# Side-chain changes in a nanobody against a DUF4440 domain-containing protein

The target was a DUF4440 domain-containing protein from Bacteroidota.

Target sequence: MKNLFFYLTLVIISACSGSSTQEVIDTDLAFSELSASQGMNHAFLTYAHDSAVMLRKNHEPILGSRAMHELFNAPDSSFTLTWKPSYATIAQSGELAYTYGIYTLTAGQDTSFGTYVTIWKKTAQGWRWVLDSGNAGLGIKNQ

Starting nanobody, numbered sequentially along the chain: QVQLVESGGGLVQPGRSLRLSCAASGYNVSIGYTAWYRQAPGKQRELVASILYDDHTKYADSVKGRFTISRDNGKNTVYLQMNSLKPEDTAVYYCNVGKGKYWGQGTQVTVSS

Co-folded model of the target and the binder:
């Protein structure tokens, strides 16, 4: 009696461990931790997809790997950017996701906050960001 | 290579306005930190205003309400609008990026009767 079918079933079960929203959250948190420890420019270059797009106020979209290297090429320790995802979702296909949340920008004793969105694509090397944008401020509430 | 070119300085009477410009190359102001400093004769260089890439700004107490820092990401340029100028604003004004790492050559502002 050959048990080959049982081994085939076990291999298929192992191949079913796919992408999850928790994996995307963990990636975005690791991205933020790298920004805290080694600087925003290094973190953004490390997690960038080759087709990455950066959107900035009053600027045309900044497109692609060469533009990302030019954008993030000058080291700058004058501020620290960190963030925490408030939400993540992943497409049913498992290859596209987005996170959004609140960022913290610190320069000396000055702190500012805002919101961000990051769109992610799954690659053989893990998740890489393909679009990033943010807006300053959380709104002003008069109590 | 990072280069910063200040312009817009000059001699003006008290109460007048000037607008300084800092055109950057090799450093992207849209994701950076840019500041204006000034140095009066015999004094140390002091922070006047700063802007983070998310438009968060900071001002020296002596210029609050009179000076406005702003940024045009499309031109990679940072501005200092200086209104209600006083003789004590007389100084060489410097653009800085990278927290003291890169400096322009400065532009002279002189406020006198």
């Amino acid at each position: 009696m050959k048990n080959l079918f049982f081994y085939l079933t076990l291999v298929i079960i192992s191949a079913c461990s796919g992408s999850s929203t928790q994996e995307v959250i963990d990636t975005d948190l690791a991205f933020s931790e790298l920004s805290a420890s080694q600087g925003m420019n290094h973190a953004f270059l490390t997690y960038a997809h080759d087709s990455a797009v950066m959107l900035r106020k009053n600027h045309e979209p900044i497109l692609g790997s060469r533009a990302m290297h030019e954008l993030f090429n000058a080291p700058d320790s004058s501020f620290t950017l960190t963030w925490k995802p408030s939400y993540a979702t992943i497409a049913q296909s498992g290859e596209l996701a987005y996170t959004y949340g609140i960022y913290t920008l610190t320069a000396g004793q000055d702190t500012s906050f805002g919101t961000y969105v990051t769109i992610w694509k799954k690659t053989a090397q893990g998740w890489r960001w393909v679009l990033d944008s943010g807006n300053a401020g959380l709104g002003i509430k008069n109590q | 290579q990072v280069q910063l070119v200040e312009s817009g300085g000059g001699l003006v009477q008290p109460g007048r306005s000037l607008r300084l410009s800092c055109a950057a190359s090799g450093y992207n102001v849209s994701i950076g930190y840019t500041a204006w400093y000034r140095q009066a004769p015999g004094k140390q260089r002091e922070l006047v205003a700063s802007i983070l890439y998310d438009d968060h700004t900071k001002y020296a107490d002596s210029v609050k309400g009179r000076f406005t820092i702003s940024r045009d990401n499309g031109k990679n340029t940072v501005y200092l609008q200086m209104n209600s100028l006083k003789p004590e604003d007389t100084a060489v004004y410097y653009c800085n990026v990278g927290k003291g790492k890169y400096w322009g050559q400065g532009t002279q502002v002189t406020v006198s009767s």

All structures and binding outcomes described here were predicted computationally, and none was measured.

## 1. Position 53

The main finding for phenylalanine in place of Tyr53, in the binder's CDR2, was that it strengthened the predicted interaction. Both rings lay against target Met40, Phe79, Leu81 and Leu105, and a backbone hydrogen bond to target Arg56 survived, although packing against that arginine ceased. This largely nonpolar pocket probably suited a ring without a hydroxyl. The variant became the parent.

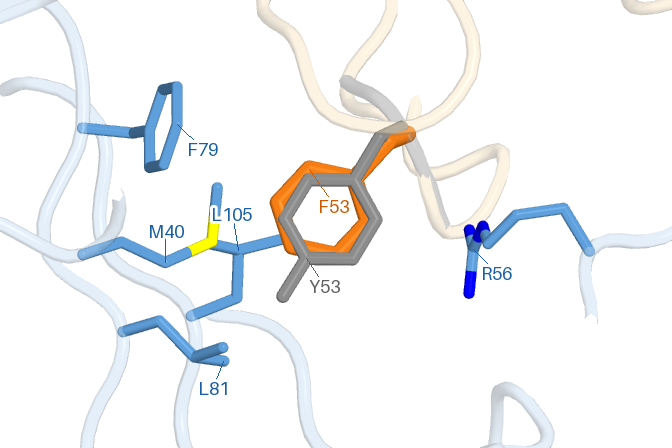
Phenylalanine (orange) in place of Tyr53 (gray), with target Met40, Arg56, Phe79, Leu81 and Leu105 in blue. Only one of the repeated predictions is pictured each time, with dashes for its possible hydrogen bonds; some don't hold up in repeat predictions, and the text doesn't count them.

## 2. Positions 53 and 99

With tyrosine in place of Phe53 and leucine in place of Lys99 in CDR3, predicted binding deteriorated sharply. Tyr53 regained contact with target Arg56 but lost target Phe79, while Leu99 rested on target Ser78 as lysine had. The first step suggested that the restored hydroxyl contributed, but leucine's share was not isolated. The parent was kept.

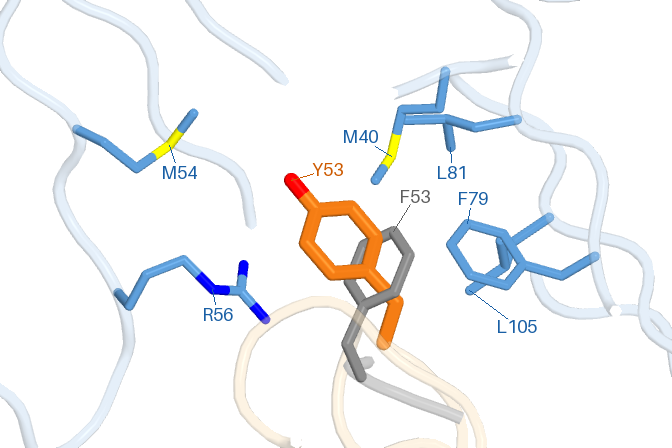
Tyrosine in place of Phe53, with target Met40, Arg56, Phe79 and Leu105.

## 3. Position 99

In silico, tyrosine in place of Lys99 lowered affinity, and the change was discarded. Either side chain packed against target Ser78, so the contacts did not explain the difference.

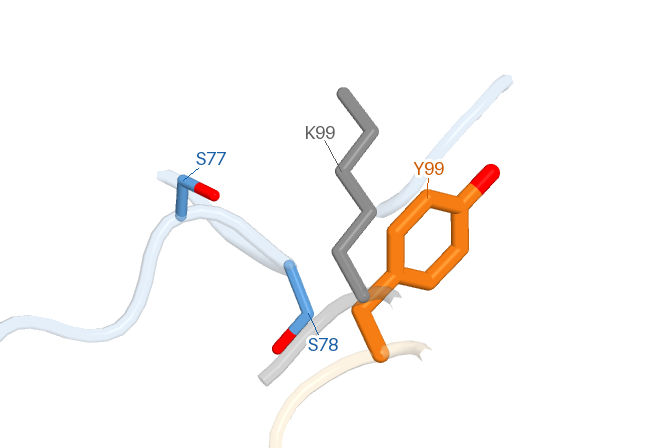
Tyrosine in place of Lys99, beside target Ser77 and Ser78.

## 4. Position 54

The predicted effect of phenylalanine in place of Asp54, in CDR2, was strongly negative. Aspartate had hydrogen-bonded to Tyr103 and Ser112 on the target's strands. The ring touched target Leu81, Tyr103, Gly134 and Ala136 but could form neither bond. Nonpolar contact was apparently a poor substitute for pairing with these hydroxyls, and Asp54 stayed.

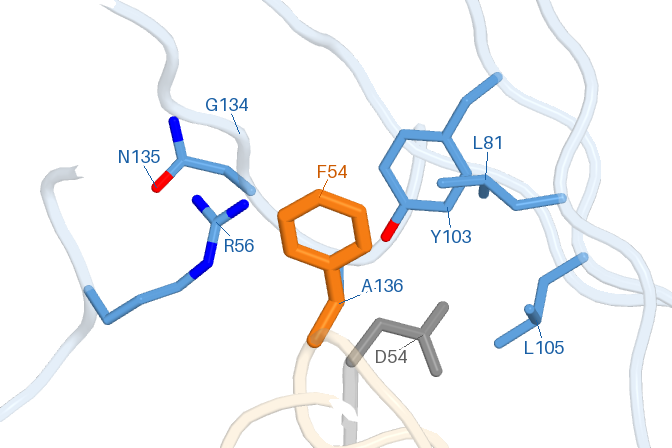
Phenylalanine in place of Asp54, with target Leu81, Tyr103, Gly134 and Ala136.

## 5. Positions 31 and 53

The essential point about leucine in place of Ile31, in CDR1, together with tyrosine in place of Phe53, was that the pair greatly weakened the modelled interaction. Leu31 kept isoleucine's contacts with target Met40, Leu71 and Phe72 and added Arg56, while Tyr53 again lost target Phe79. The backbone bond between binder Gly74 and target Asn58 also disappeared. Leucine's different branching may have added to the cost of the hydroxyl, but it was not tested alone. Neither change was retained.

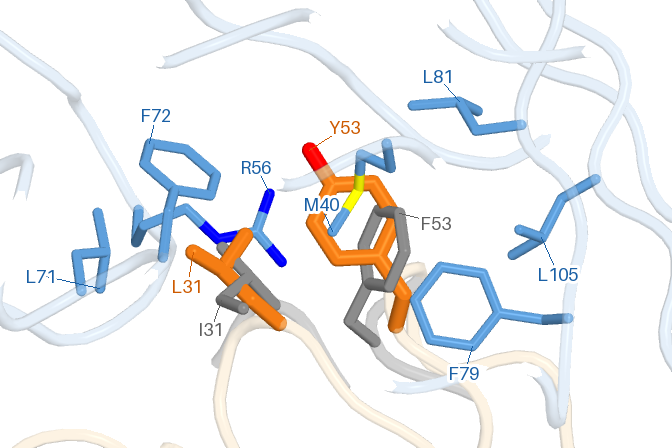
Leucine in place of Ile31 and tyrosine in place of Phe53, with target Met40, Arg56, Leu71, Phe72 and Phe79.

## 6. Position 98

Predicted binding with alanine in place of Gly98, in CDR3, improved. Glycine had only grazed target Asp76 and Ser78, whereas alanine formed a backbone hydrogen bond to Ser78. Binder Leu52 also reached target Phe79, although some packing on target Ala107 and Asp110 was lost. Alanine restricts the backbone more than glycine and may have steadied the loop in a bonding position. This design became the parent.

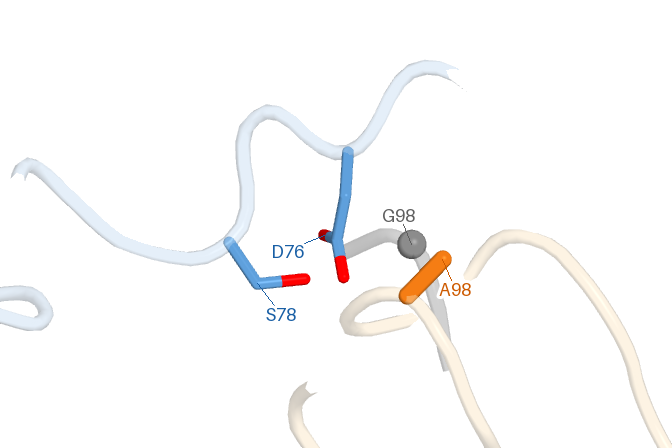
Alanine in place of Gly98, beside target Asp76 and Ser78.

## 7. Positions 30 and 54

Tryptophan in place of Ser30, in CDR1, combined with tyrosine in place of Asp54, reduced affinity in silico. Trp30 spread over target Arg56, His59, Ile62 and Leu71, but the backbone bonds from binder positions 30 and 53 to Arg56 were lost. Tyr54 bonded to target Asp132 instead of Tyr103 and Ser112. The new contacts seemingly did not repay the loss of the original hydrogen bonds, though neither change could be blamed individually. The parent stood.

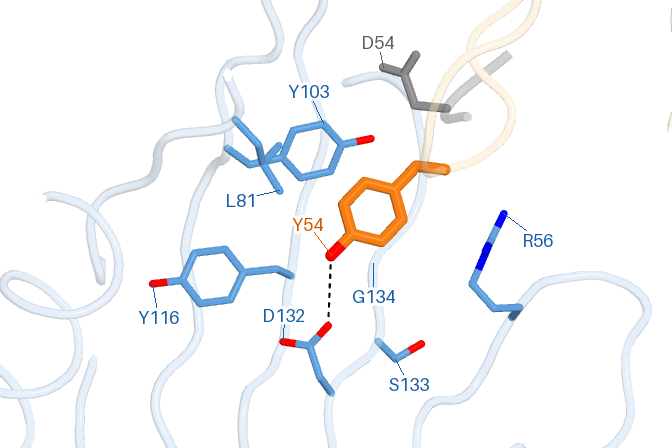
Tyrosine in place of Asp54, with target Leu81, Tyr103, Asp132 and Gly134.

## 8. Position 54

The computed effect of leucine in place of Asp54 was negative. Leucine resembles aspartate in shape but is nonpolar, and it lay against target Tyr103 and Gly134 without aspartate's hydrogen bonds. Binder His56 picked up a bond to target Tyr103, while binder Phe53 lost its bond to target Arg56. Together with the aromatic replacements, this suggested a preference for a compact hydrogen-bond acceptor, and aspartate was retained.

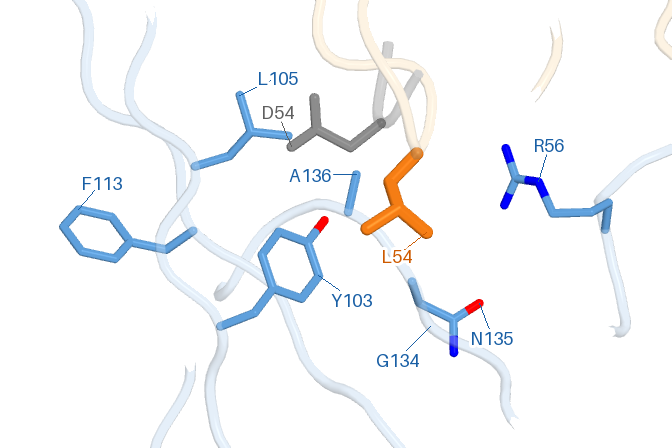
Leucine in place of Asp54, with target Arg56, Tyr103, Leu105 and Gly134.

## 9. Position 30

The central result for glutamate in place of Ser30 was a much weaker predicted interaction. Glutamate preserved serine's packing and backbone bond with target Arg56 and added a salt bridge to it. Elsewhere, some contacts formed, but binder Asn28, Leu52 and Asp72 lost interactions with target Leu71, Phe79 and Asn58, respectively. The salt bridge may not have offset these shifts and the cost of stripping water from a charge. Serine stayed.

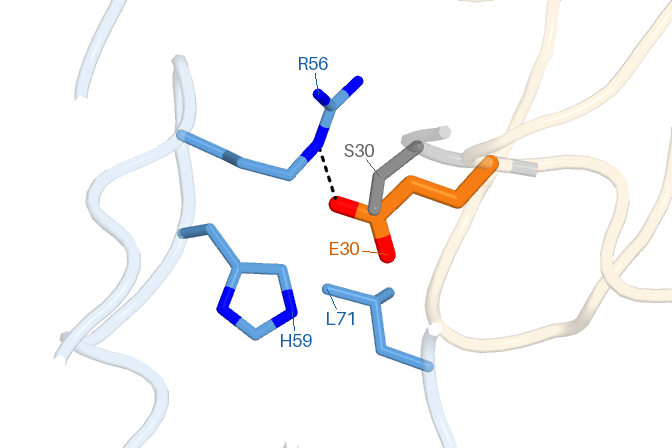
Glutamate in place of Ser30, with target Arg56, His59 and Leu71.

## 10. Position 33

With glycine in place of Tyr33, in CDR1, modelled binding declined. The ring had covered target Ser78 and Phe79, whereas glycine offered only a backbone bond to target Asp76. Binder Ala98 and Lys99 also lost their backbone bonds to target Ser78, suggesting that the ring helped seat this target loop against CDR3. The change was dropped.

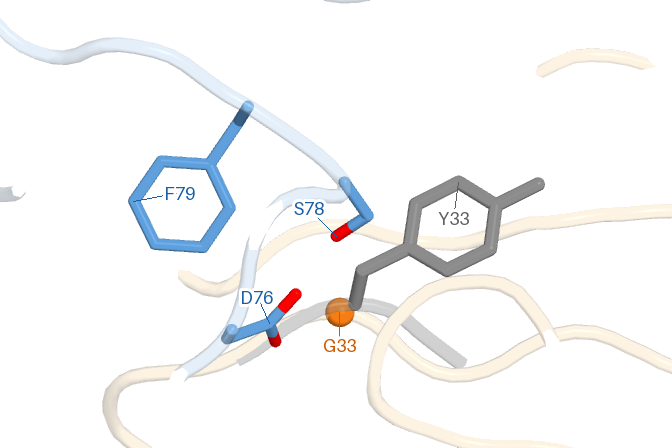
Glycine in place of Tyr33, with target Asp76, Ser78 and Phe79.

## 11. Positions 26 and 98

In silico, valine in place of Gly26, in CDR1, together with aspartate in place of Ala98, raised affinity. Valine, like glycine, made only glancing contact near target Asn73 and Ala74. Asp98 exchanged alanine's backbone bond to target Ser78 for one to Asp76, and hydrogen-bonded to both the backbone and side chain of target Ser77. Binder Tyr27 and Tyr33 gained packing on target Ala74 and Ala107, respectively.

The new bonds plausibly outweighed repulsion between binder Asp98 and target Asp76, although a contribution from valine could not be excluded. Both changes passed into the new parent.

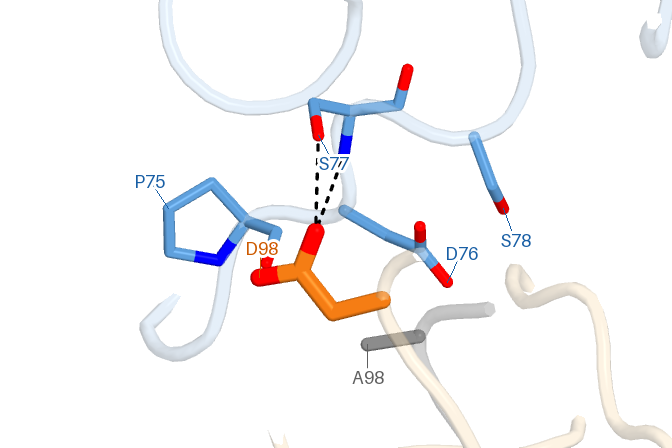
Aspartate in place of Ala98, with target Pro75, Asp76, Ser77 and Ser78.

## 12. Positions 31 and 99

The joint effect of tryptophan in place of Ile31 and threonine in place of Lys99 on predicted binding was markedly negative. Trp31 kept isoleucine's partners, reached target Phe44, Met54 and Arg56, and bonded to target Asn41. Thr99 bonded to target Ser78 but gave up lysine's packing on Ser77. Meanwhile, binder Tyr27 lost its hold on target Asp76. The bulky indole may have displaced CDR1, but the changes were not separated, and both were discarded.

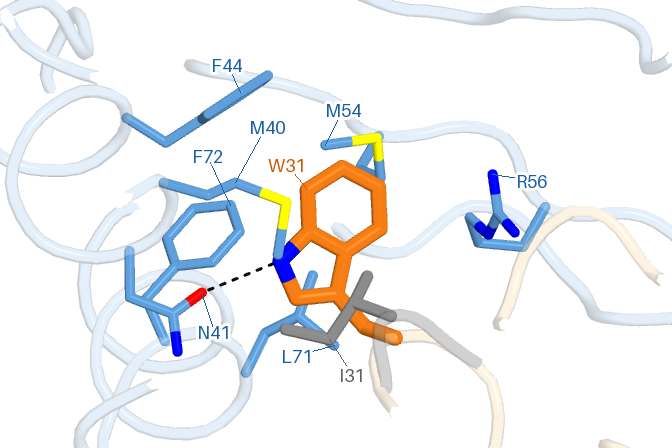
Tryptophan in place of Ile31, with target Met40, Asn41, Phe44, Leu71 and Phe72.

## 13. Positions 33 and 55

What mattered about threonine in place of Tyr33 and asparagine in place of Asp55, in CDR2, was that together they weakened the computed interaction substantially. Threonine made a backbone bond to target Asp76 but lacked the ring's packing on Ser78, Phe79 and Ala107. Neutral Asn55 merely brushed target Lys57, where aspartate had formed a salt bridge. Either loss could have contributed, and the parent was unchanged.

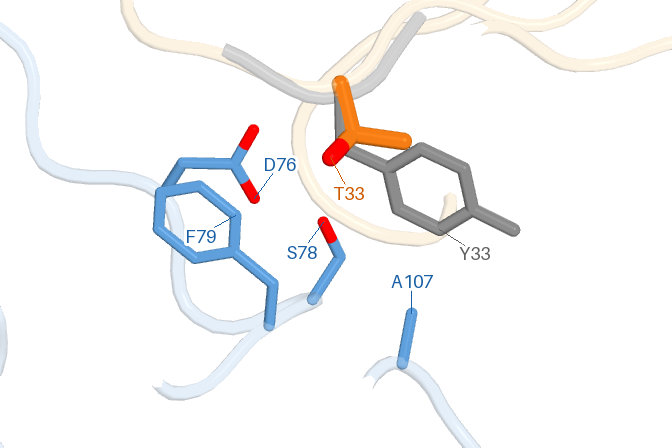
Threonine in place of Tyr33, with target Asp76, Ser78, Phe79 and Ala107.

## 14. Position 98

Predicted binding with glutamine in place of Asp98 deteriorated. Glutamine removed the like charge beside target Asp76 and made a backbone bond to target Ser78, but the bonds to Asp76 and Ser77 vanished. The shorter aspartate's bonding geometry therefore appeared more valuable than relief from repulsion, and Asp98 was kept.

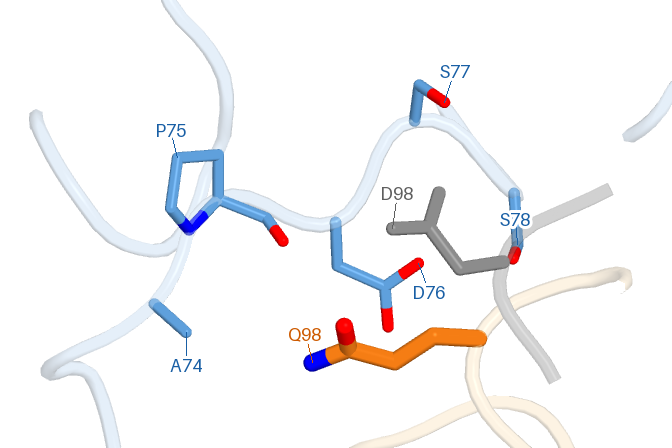
Glutamine in place of Asp98, with target Asp76, Ser77 and Ser78.

## 15. Position 52

Phenylalanine in place of Leu52, in CDR2, lowered affinity considerably in silico. The ring retained target Leu105 and Ala107 but left Phe79 for Thr106, Asp110 and Ser112. New hydrogen bonds formed nearby, while binder Tyr27, Asn28 and Ser30 all lost packing. The larger side chain may have shifted the binder toward the target's strands at the expense of CDR1. Leucine was retained.

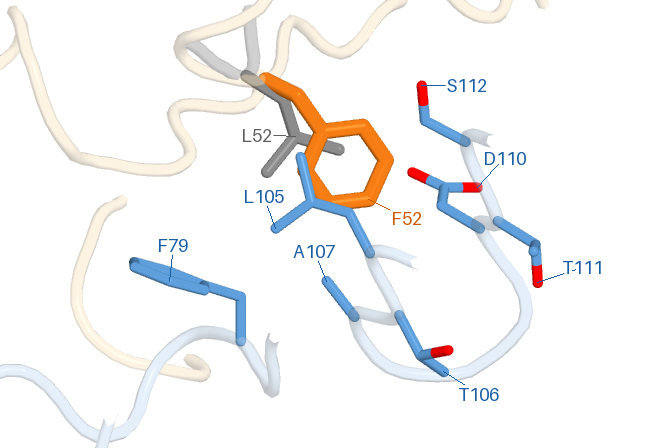
Phenylalanine in place of Leu52, with target Phe79, Leu105, Ala107, Asp110 and Ser112.

## 16. Position 27

The modelled effect of glutamine in place of Tyr27, in CDR1, was strongly negative. Tyrosine had rested on target Ala74 and Asp76 and hydrogen-bonded to the latter, whereas glutamine found no lasting partner. Binder Tyr33 also lost target Phe79 and Ala107. A flexible amide apparently could not replace a rigid ring bearing a hydroxyl, and the parent was kept.

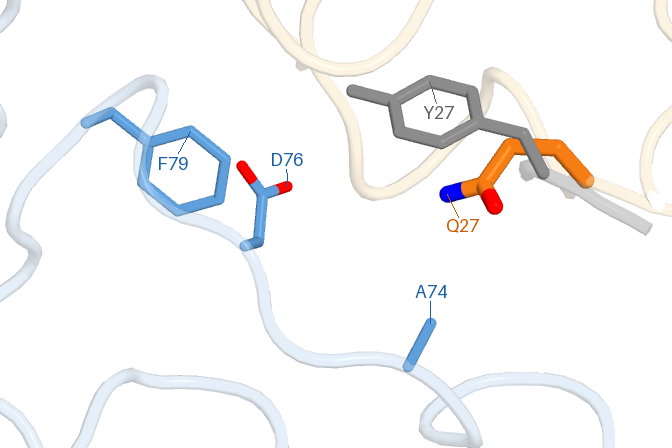
Glutamine in place of Tyr27, with target Ala74, Asp76 and Phe79.

## The resulting design

The best design arose in step 11 and was predicted to bind far better than the starting nanobody, with a confidently modelled interface. It carried valine in place of Gly26, phenylalanine in place of Tyr53 and aspartate in place of Gly98.

Final sequence: QVQLVESGGGLVQPGRSLRLSCAASVYNVSIGYTAWYRQAPGKQRELVASILFDDHTKYADSVKGRFTISRDNGKNTVYLQMNSLKPEDTAVYYCNVDKGKYWGQGTQVTVSS

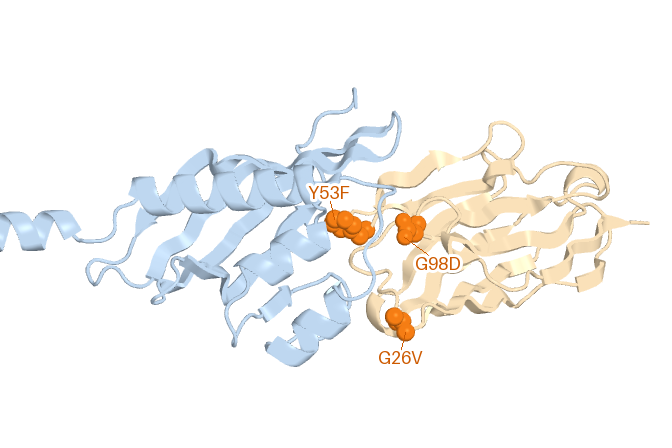
The final complex, with the target pale blue, the binder pale orange and side chains differing from the start as orange spheres.

## What the predictions favored

The predictions favored a nonpolar center of closely fitting side chains. Binder Phe53 lay among target Met40, Phe79, Leu81 and Leu105, flanked by binder Ile31 against the target's helices and Leu52 against its strands. Along the target loop from Ala74 to Phe79, the preferred binder residues were tyrosines at 27 and 33 and a short hydrogen-bonding aspartate at 98.

Around this center, the best model used compact polar residues: binder Asp54 for target Tyr103 and Ser112, binder Ser30 for target Arg56, and binder Asp55 for target Lys57. The contributions of binder Asp55 and Val26 were never isolated, and the preference for Lys99 remained unexplained.

The predictions argued against a ring hydroxyl at binder position 53, hydrophobic or aromatic residues at 54, glutamate at 30, removal of either tyrosine ring at 27 or 33, and extra bulk at 52 or, less certainly, at 31. Added contacts, even a salt bridge, often accompanied weaker predicted binding when established packing and hydrogen bonds were disturbed.